# Designing a minibinder against a DUF86 domain-containing protein

A methionine on a helix lay near the middle of the site studied here, on a DUF86 domain-containing protein from Cytophagales. The site also took in acidic helical residues and a largely polar loop. The starting minibinder, 92 residues long, met it with its third and fourth helices and both terminal loops. Every structure and outcome below was a computational prediction, with no assay behind it.

Target sequence: MDNQEIINQHLVRIVDLLGEVLAQVKGMDYQTFESNEQVKDTVYENLQEIGQAADELTRHNTFPEDLEVIANLKNFNGATYNQVTETNHQMVFGVIQNDFEEIIDIITEHELYQNRLS

Starting binder sequence: SDDDLLVQEKGTPEERAAYAAKAKKLLDKLAKAKDPKPVMKELKKHLRKAKKKRVGVVAIAKHILAAAQKAKTFKQRALFFELFDLLTDPNS

The two are predicted to dock like this:
Amino acid sequence: MDNQEIINQHLVRIVDLLGEVLAQVKGMDYQTFESNEQVKDTVYENLQEIGQAADELTRHNTFPEDLEVIANLKNFNGATYNQVTETNHQMVFGVIQNDFEEIIDIITEHELYQNRLS
Amino acid sequence: SDDDLLVQEKGTPEERAAYAAKAKKLLDKLAKAKDPKPVMKELKKHLRKAKKKRVGVVAIAKHILAAAQKAKTFKQRALFFELFDLLTDPNS
């Protein structure tokens, strides 16, 4: 698999995971999210996978610097197991609700996402 | 609440307050900065110190949350999330 196919595969994976997280919290307020352990567990698992895929992308020697949003997504590797649990849940829920749709738009409008190379 | 139970803080109450106050001032500066790079560098240095000493970590984390809740852009919230991760990730 060449470098452009690897990059596209990870971008598609990230967009799919972001979409899953949005669907998982659709219509929830923070109190509902915080009190639902099954939803939180699934959301944090998906965030971890987003962070891992983003980290792999930014370590690729041909990864374009104009997708700065991907570098920001690397931070989800730490979001699930930190020392300040309630504050972490508030940070995470806020980013999902405020930013995930814009992040999806930025990635899906990018040439590397739309151009599938084989 | 649950946040206090996850972090065993060190230092005196005065030391913890001083670390938190410095972080608060730097976060306010970051929120207003046209160029975030110098303030981010100073913040990261302070947060690494607070994390290593385990002084003021909970209060700083809550200040970062408050700043993120006030932020108007994805780019600003991403900076605050980066700082939060640096402060709270046990594996970093």

Mutations were made only in the binder. Each mutant was built on the working design, the best so far, and compared with it.

## 1. Asp3→Thr + Phe81→Tyr

In the N-terminal loop, Asp3 hydrogen-bonded to the target's backbone from Thr85 to Thr87, close to the like charge of Glu86. Phe81, on helix 4, rested against target Phe76, Met91 and Val95.

The mutant ranked better and became the working design. Thr3 only grazed Glu86, while Tyr81 kept Met91 and Val95 and gained a hydrogen bond to target Asp99. Either that bond or relief of charge repulsion could have helped.

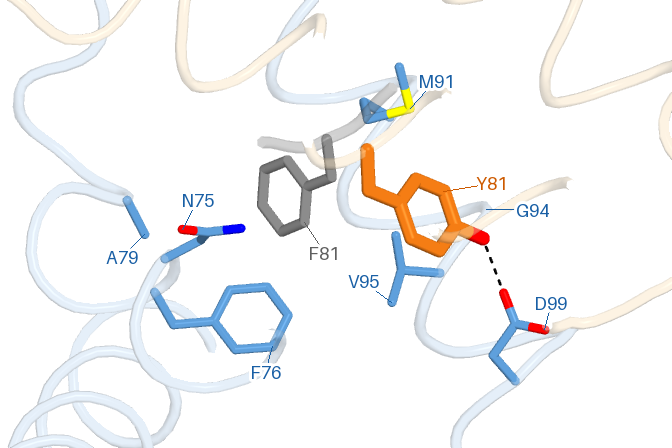
Phe81→Tyr near target Met91, Val95 and Asp99, with the old side chain in gray, the new one in orange and target residues in blue. Throughout, dashed lines are the polar contacts of just the one model drawn; only those that persist from model to model count as bonds in the text.

## 2. Ala61→Gln + Arg77→Gln

Ala61, on helix 3, touched target Val84. Arg77, on helix 4, lay against target Asn98 and formed a salt bridge with Asp99.

The modelled interaction got far weaker, and the binder could not be placed reliably. Neutral glutamine cannot form a salt bridge, which was a plausible cause, though added bulk at position 61 may also have mattered.

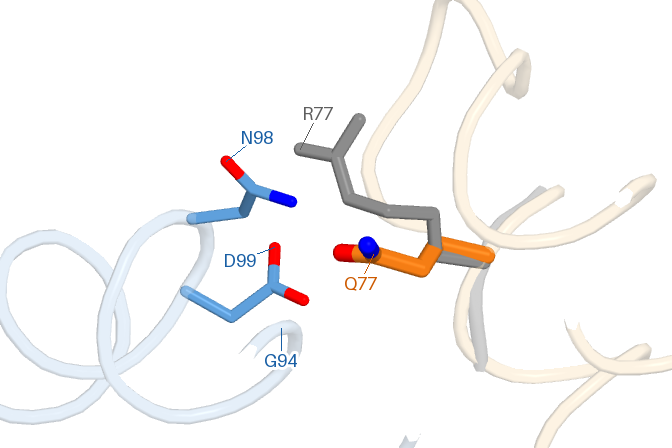
Arg77→Gln, laid onto the earlier design's pose, beside target Asn98 and Asp99.

## 3. Val7→Ala + Leu65→Ser

Val7, in the N-terminal loop, contacted target Gln83. Leu65, on helix 3, covered target Thr87, Gln90 and Met91.

This pair was predicted to bind much worse. Ala7 had no lasting contact, Ser65 reached only Met91, and binder Thr88 lost its hydrogen bond to target Asn82. Both mutations removed nonpolar surface, probably leaving the interface less well filled.

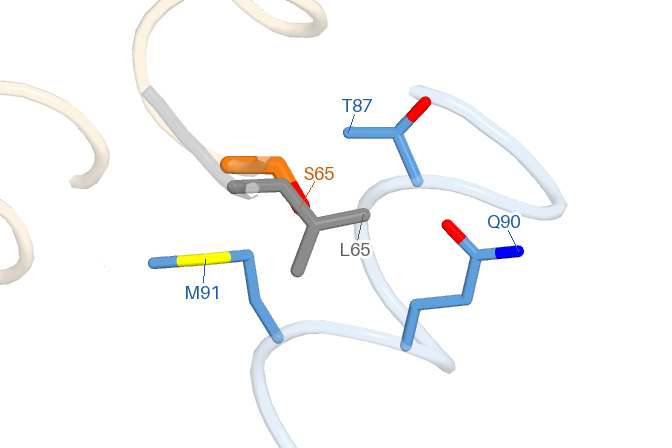
Leu65→Ser facing target Thr87, Gln90 and Met91.

## 4. Asp4→Gly + Asp85→Asn

Asp4 touched target Val84 and hydrogen-bonded to the backbone from Thr85 to Thr87. Asp85, on helix 4, leaned on target Asn75.

By the model, the mutant was less likely to bind. Gly4 kept only a backbone hydrogen bond to Thr85, and Asn85 bonded to the backbone of Asn75. Binder Tyr81 shifted from Val95 and Asp99 toward Asn75. Losing the aspartate that gripped the target's backbone may have been the cost, but it was not tested alone.

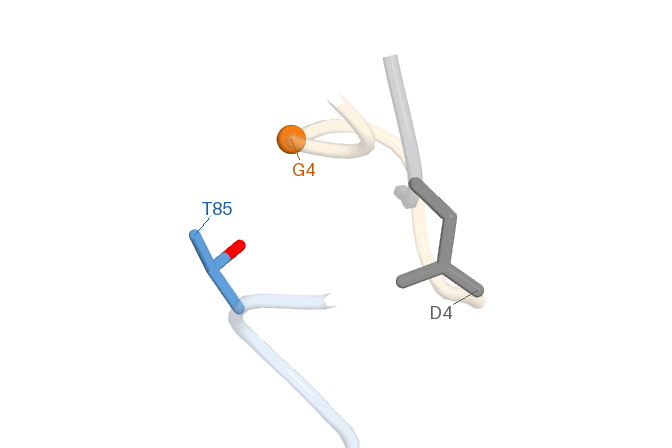
Asp4→Gly near target Thr85, with the old binder laid onto the new pose.

## 5. Ala78→Trp

Ala78, on helix 4, made only glancing contact with target Asn72.

The ranking hardly moved, so alanine stayed. Tryptophan spread across target Asn72, Val95, Asp99 and Ile103, but binder Phe74 lost contact with Val69, and Arg77 packed less closely against Asp99. The large ring apparently gained about as much as it cost its neighbours.

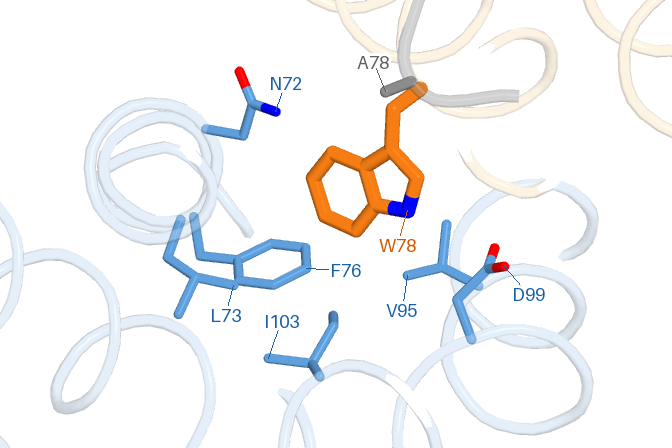
Ala78→Trp among target Asn72, Val95, Asp99 and Ile103.

## 6. Lys51→Ile + Tyr81→Asn

Lys51, on helix 2, just brushed target Gln83. Binder Tyr81 lay on target Met91 and Val95 and hydrogen-bonded to Asp99.

The mutant ranked far worse, with no trustworthy arrangement of the complex. Since Lys51 was peripheral, the likelier cause was replacing a central aromatic ring with a short polar side chain.

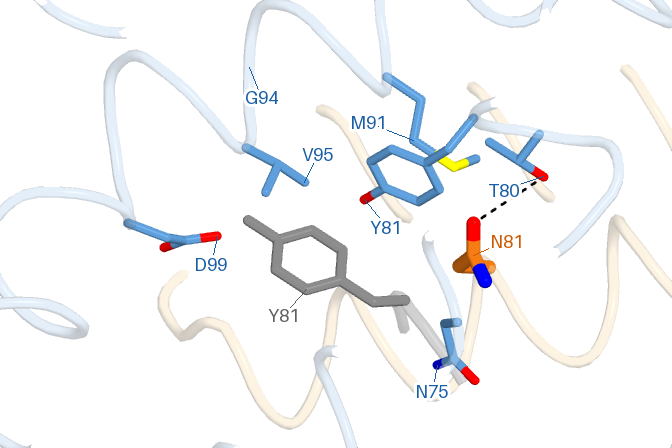
Binder Tyr81→Asn near target Met91, Val95 and Asp99.

## 7. Tyr81→Phe

This mutation removed just the hydroxyl through which binder Tyr81 bonded to target Asp99.

Predicted binding fell sharply. The ring kept Met91 but moved toward target Phe76, Ala79 and Val92. Binder Lys75 gained a salt bridge with Glu68, while binder Asp85 and Thr88 lost their packing on Asn75 and Asn82. In this background the hydroxyl seemed to hold helix 4 in position, which suggested that tyrosine had contributed to the first mutant's gain.

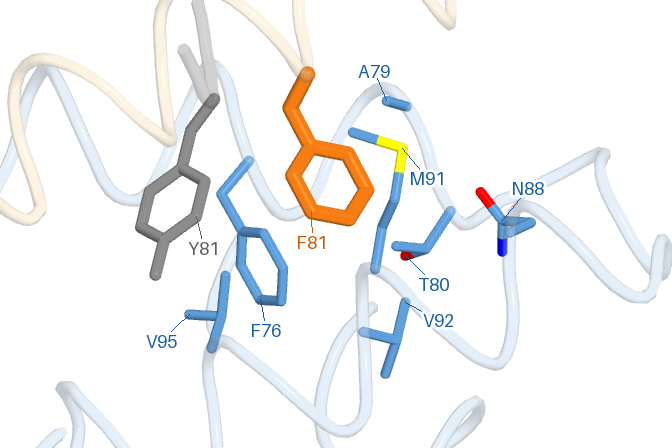
Binder Tyr81→Phe among target Phe76, Ala79, Met91 and Val92.

## 8. Phe74→Arg

Phe74, on helix 4, sat in a mixed patch of the target: nonpolar Val69, Ile103 and Ile106 alongside acidic Asp99 and Glu102.

The modelled interaction got stronger, and this mutant took over as the working design, with Thr3 and Tyr81 retained. Arg74 gave up Val69, kept the other contacts and formed a salt bridge with Glu102. Arginine probably suited the patch because its hydrocarbon stem could lie on the isoleucines while its charged tip met the acid. Binder Tyr81 meanwhile let go of Asp99 and settled against Asn75 and Phe76.

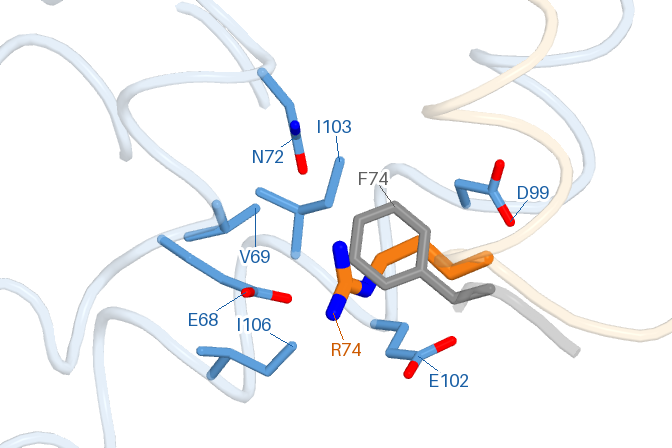
Phe74→Arg beside target Asp99, Glu102, Ile103 and Ile106.

## 9. Arg77→Lys

Arg77 still touched target Asn98 and paired with Asp99. Lysine preserved its positive charge.

The mutant was far less likely to bind, by the model, and yielded no dependable pose. Charge alone was evidently not enough. Arginine's longer reach and flat guanidinium group, which can donate several hydrogen bonds, may have been needed to engage Asp99.

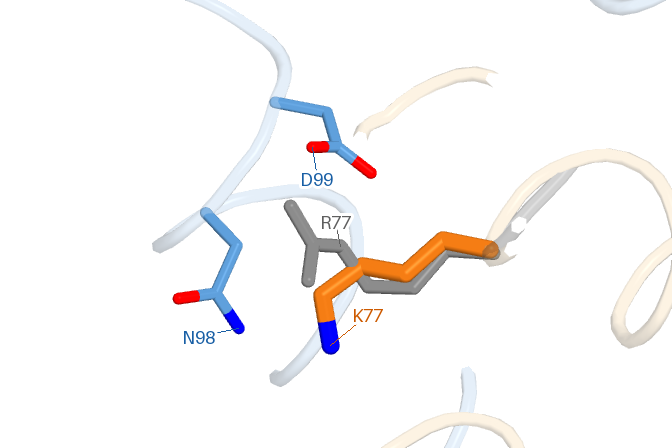
Arg77→Lys, superimposed on the earlier design's pose, near target Asn98 and Asp99.

## 10. Lys62→Glu + Leu65→Val

On helix 3, Lys62 skimmed target Thr87, and Leu65 rested on Thr87, Gln90 and Met91.

This combination ranked worse. Both new residues touched the same partners as before, so the contacts did not explain the drop. Valine is shorter than leucine and less favourable in a helix, and Glu62 added negative charge near an acidic target. Either could have contributed.

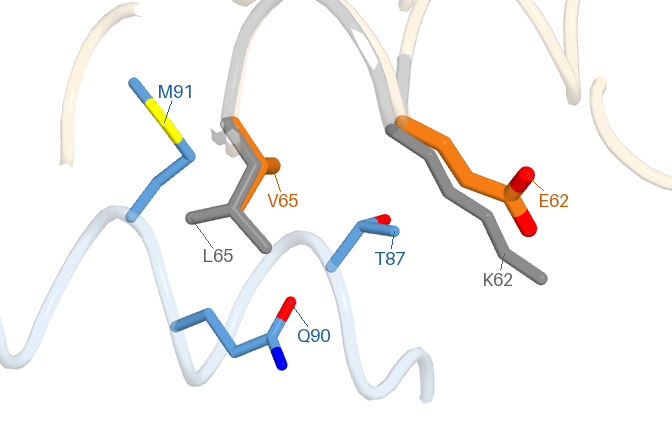
Leu65→Val and Lys62→Glu opposite target Thr87, Gln90 and Met91.

## 11. Arg77→Tyr

An aromatic side chain replaced the arginine that lay against target Asn98 and paired with Asp99.

The model predicted much worse binding and found no convincing placement. Tyrosine offered length and a hydrogen-bond donor, but no charge. Together with the lysine result, this suggested that the position needed both arginine's charge and its shape.

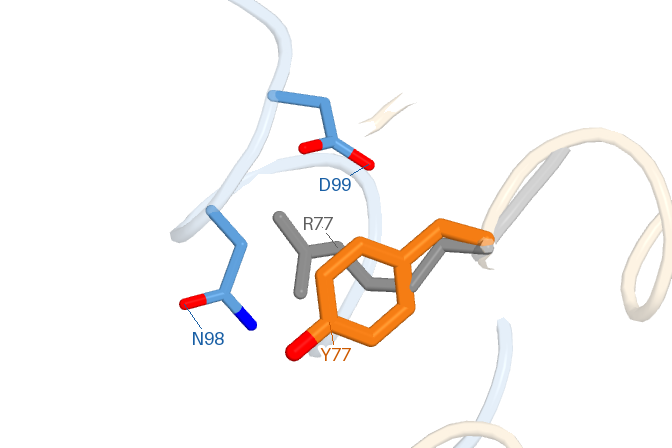
Arg77→Tyr, laid onto the earlier design's pose, next to target Asn98 and Asp99.

## 12. Leu5→Tyr + Ala78→Gln

Leu5, in the N-terminal loop, had no persistent contact with the target. Ala78 now sat against target Asn72.

The modelled interaction weakened. Tyr5 stayed clear of the target, and Gln78 still met Asn72. Binder Tyr81 regained its bond to Asp99 but left Asn75 and Phe76, and binder Asp85 also left Asn75. Helix 4 may have been seated less well, though simple crowding was doubtful because the larger tryptophan had been tolerated earlier.

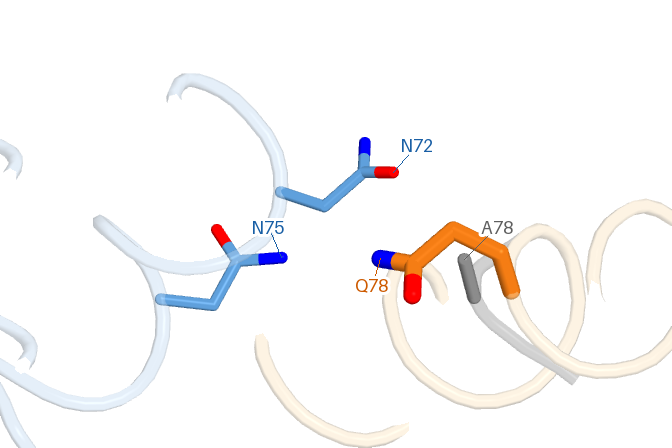
Ala78→Gln near target Asn72 and Asn75.

## 13. Tyr81→Phe

The hydroxyl was removed again, this time with Arg74 present. Binder Tyr81 lay against target Asn75, Phe76, Met91, Val92 and Val95, with no bond to Asp99.

Predicted binding was essentially unchanged, and tyrosine was kept. Phenylalanine made the same contacts. The hydroxyl presumably mattered little once it no longer bonded to Asp99, so the effect of this mutation depended on the rest of the design.

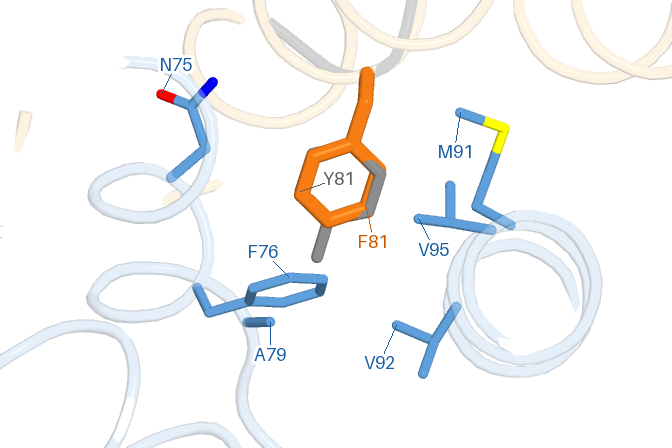
Binder Tyr81→Phe against target Asn75, Phe76, Met91, Val92 and Val95.

## 14. Leu5→Ile + Asp85→Ala

Leu5 had no regular partner on the target, while Asp85 rested on target Asn75.

The mutant ranked about level with the working design and was not adopted. Ile5 lightly touched target Asn82 and Gln83, and Ala85 barely reached Asn75. The carboxylate at position 85 therefore looked dispensable, which pointed toward Asp4→Gly as the costly part of mutant 4.

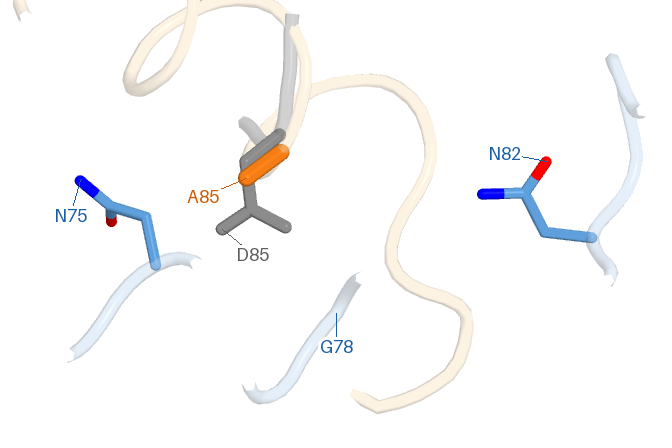
Asp85→Ala near target Asn75 and Asn82.

## 15. Ala61→Ser + Pro90→Phe

Ala61 contacted target Val84. Pro90, in the C-terminal loop, lay against the target's own Tyr81.

The modelled interaction was about as strong as before, and the working design stood. Ser61 grazed Val84 and Thr87, Phe90 found no stable partner, and binder Glu82 replaced Asp85 against target Asn75. These edge contacts seemed to contribute little.

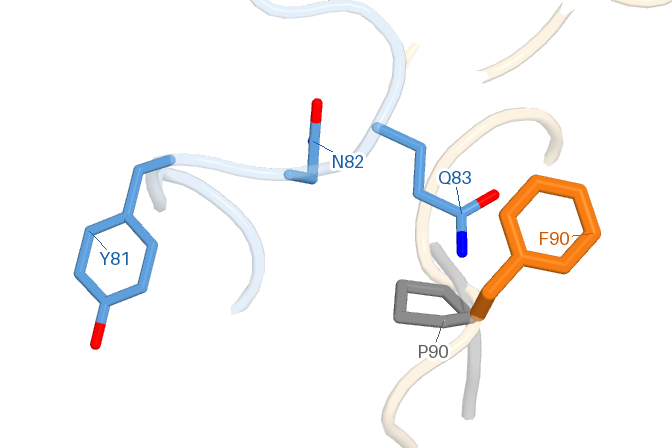
Pro90→Phe beside target Tyr81, Asn82 and Gln83.

## 16. Leu65→Ile + Tyr81→Gln

Leu65 and binder Tyr81 both touched target Met91, with the leucine extending to Thr87 and Gln90 and the ring to Phe76, Val92 and Val95.

Binding became far less likely in the model, which could not settle on a pose. As with asparagine, an amide was probably a poor substitute for a ring on this nonpolar surface. Isoleucine's different branching may have added to the loss.

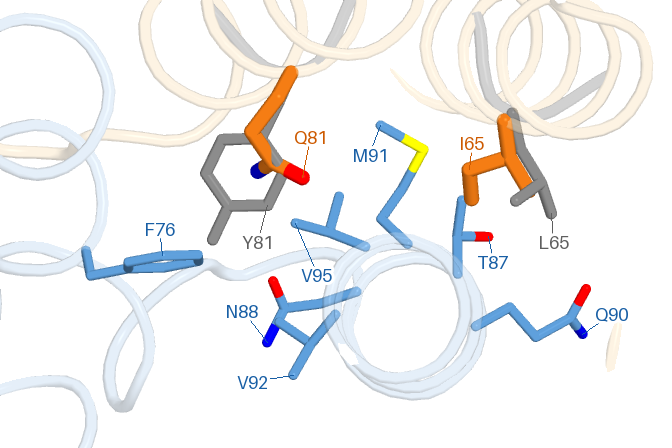
Binder Tyr81→Gln and Leu65→Ile, laid onto the earlier design's pose, around target Phe76, Thr87 and Met91.

## 17. Leu65→Met + Arg74→Tyr

Leu65 covered target Thr87, Gln90 and Met91. Arg74 lay along target Asp99, Ile103 and Ile106 and paired with Glu102.

The mutant ranked far worse. Met65 kept leucine's contacts. Tyr74 reached Val69 and hydrogen-bonded to Asn72, but lost Ile106 and the salt bridge. Binder Arg77 slipped off Asn98, while Tyr81 returned to Asp99. The missing salt bridge was the likeliest cause, although methionine's share could not be separated.

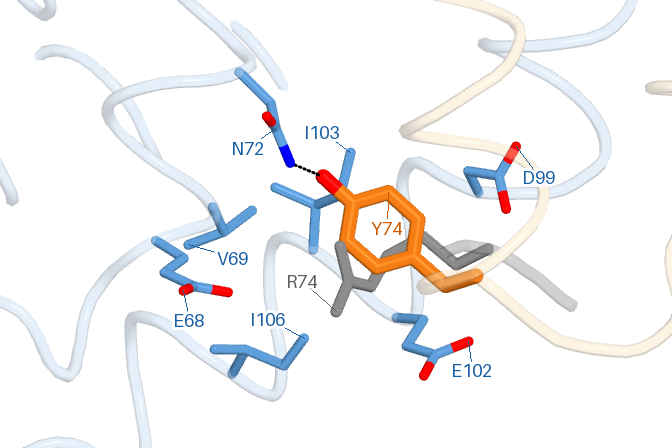
Arg74→Tyr among target Val69, Asn72, Asp99, Glu102 and Ile103.

## What the target wanted from a binder

The best design was mutant 8, carrying Asp3→Thr + Phe74→Arg + Phe81→Tyr. It ranked far better than the start, and its interface was predicted with confidence.

Final binder sequence: SDTDLLVQEKGTPEERAAYAAKAKKLLDKLAKAKDPKPVMKELKKHLRKAKKKRVGVVAIAKHILAAAQKAKTRKQRALFYELFDLLTDPNS

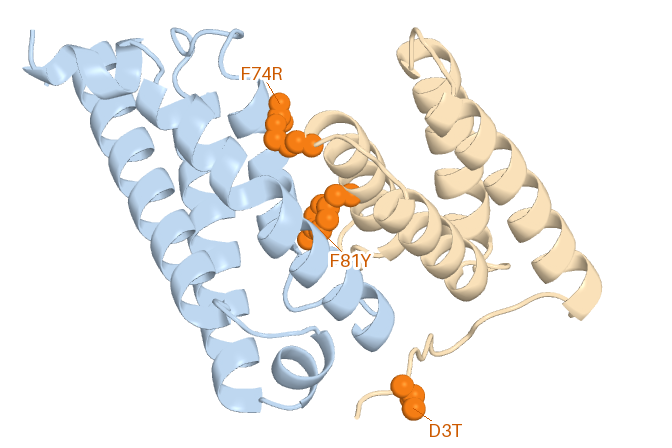
The whole final complex, with the target in pale blue, the binder in pale orange and side chains that differ from the start as orange spheres.

The predictions favoured arginines on helix 4 facing the target's acids: Arg77 for Asp99 and Arg74 for Glu102. Position 77 tolerated none of the replacements tried, even lysine. At position 74, a long positive side chain did better than an aromatic one.

Around target Met91, they favoured nonpolar packing. Binder position 81 called for an aromatic ring over Phe76, Met91 and Val95, with tyrosine the safer choice. Leucine looked best at position 65, although its replacements were only tested alongside other mutations. Binder Ala68 and Phe84 also touched Met91 but were never varied.

Near the target's loop, the predictions supported keeping binder Asp4 for its backbone hydrogen bonds, again on paired evidence. Positions 61, 85 and 90 tolerated some change, and added bulk at position 78 brought no gain. The main things to avoid were giving up either arginine, putting an amide in place of the ring at position 81, and shrinking the leucine at position 65.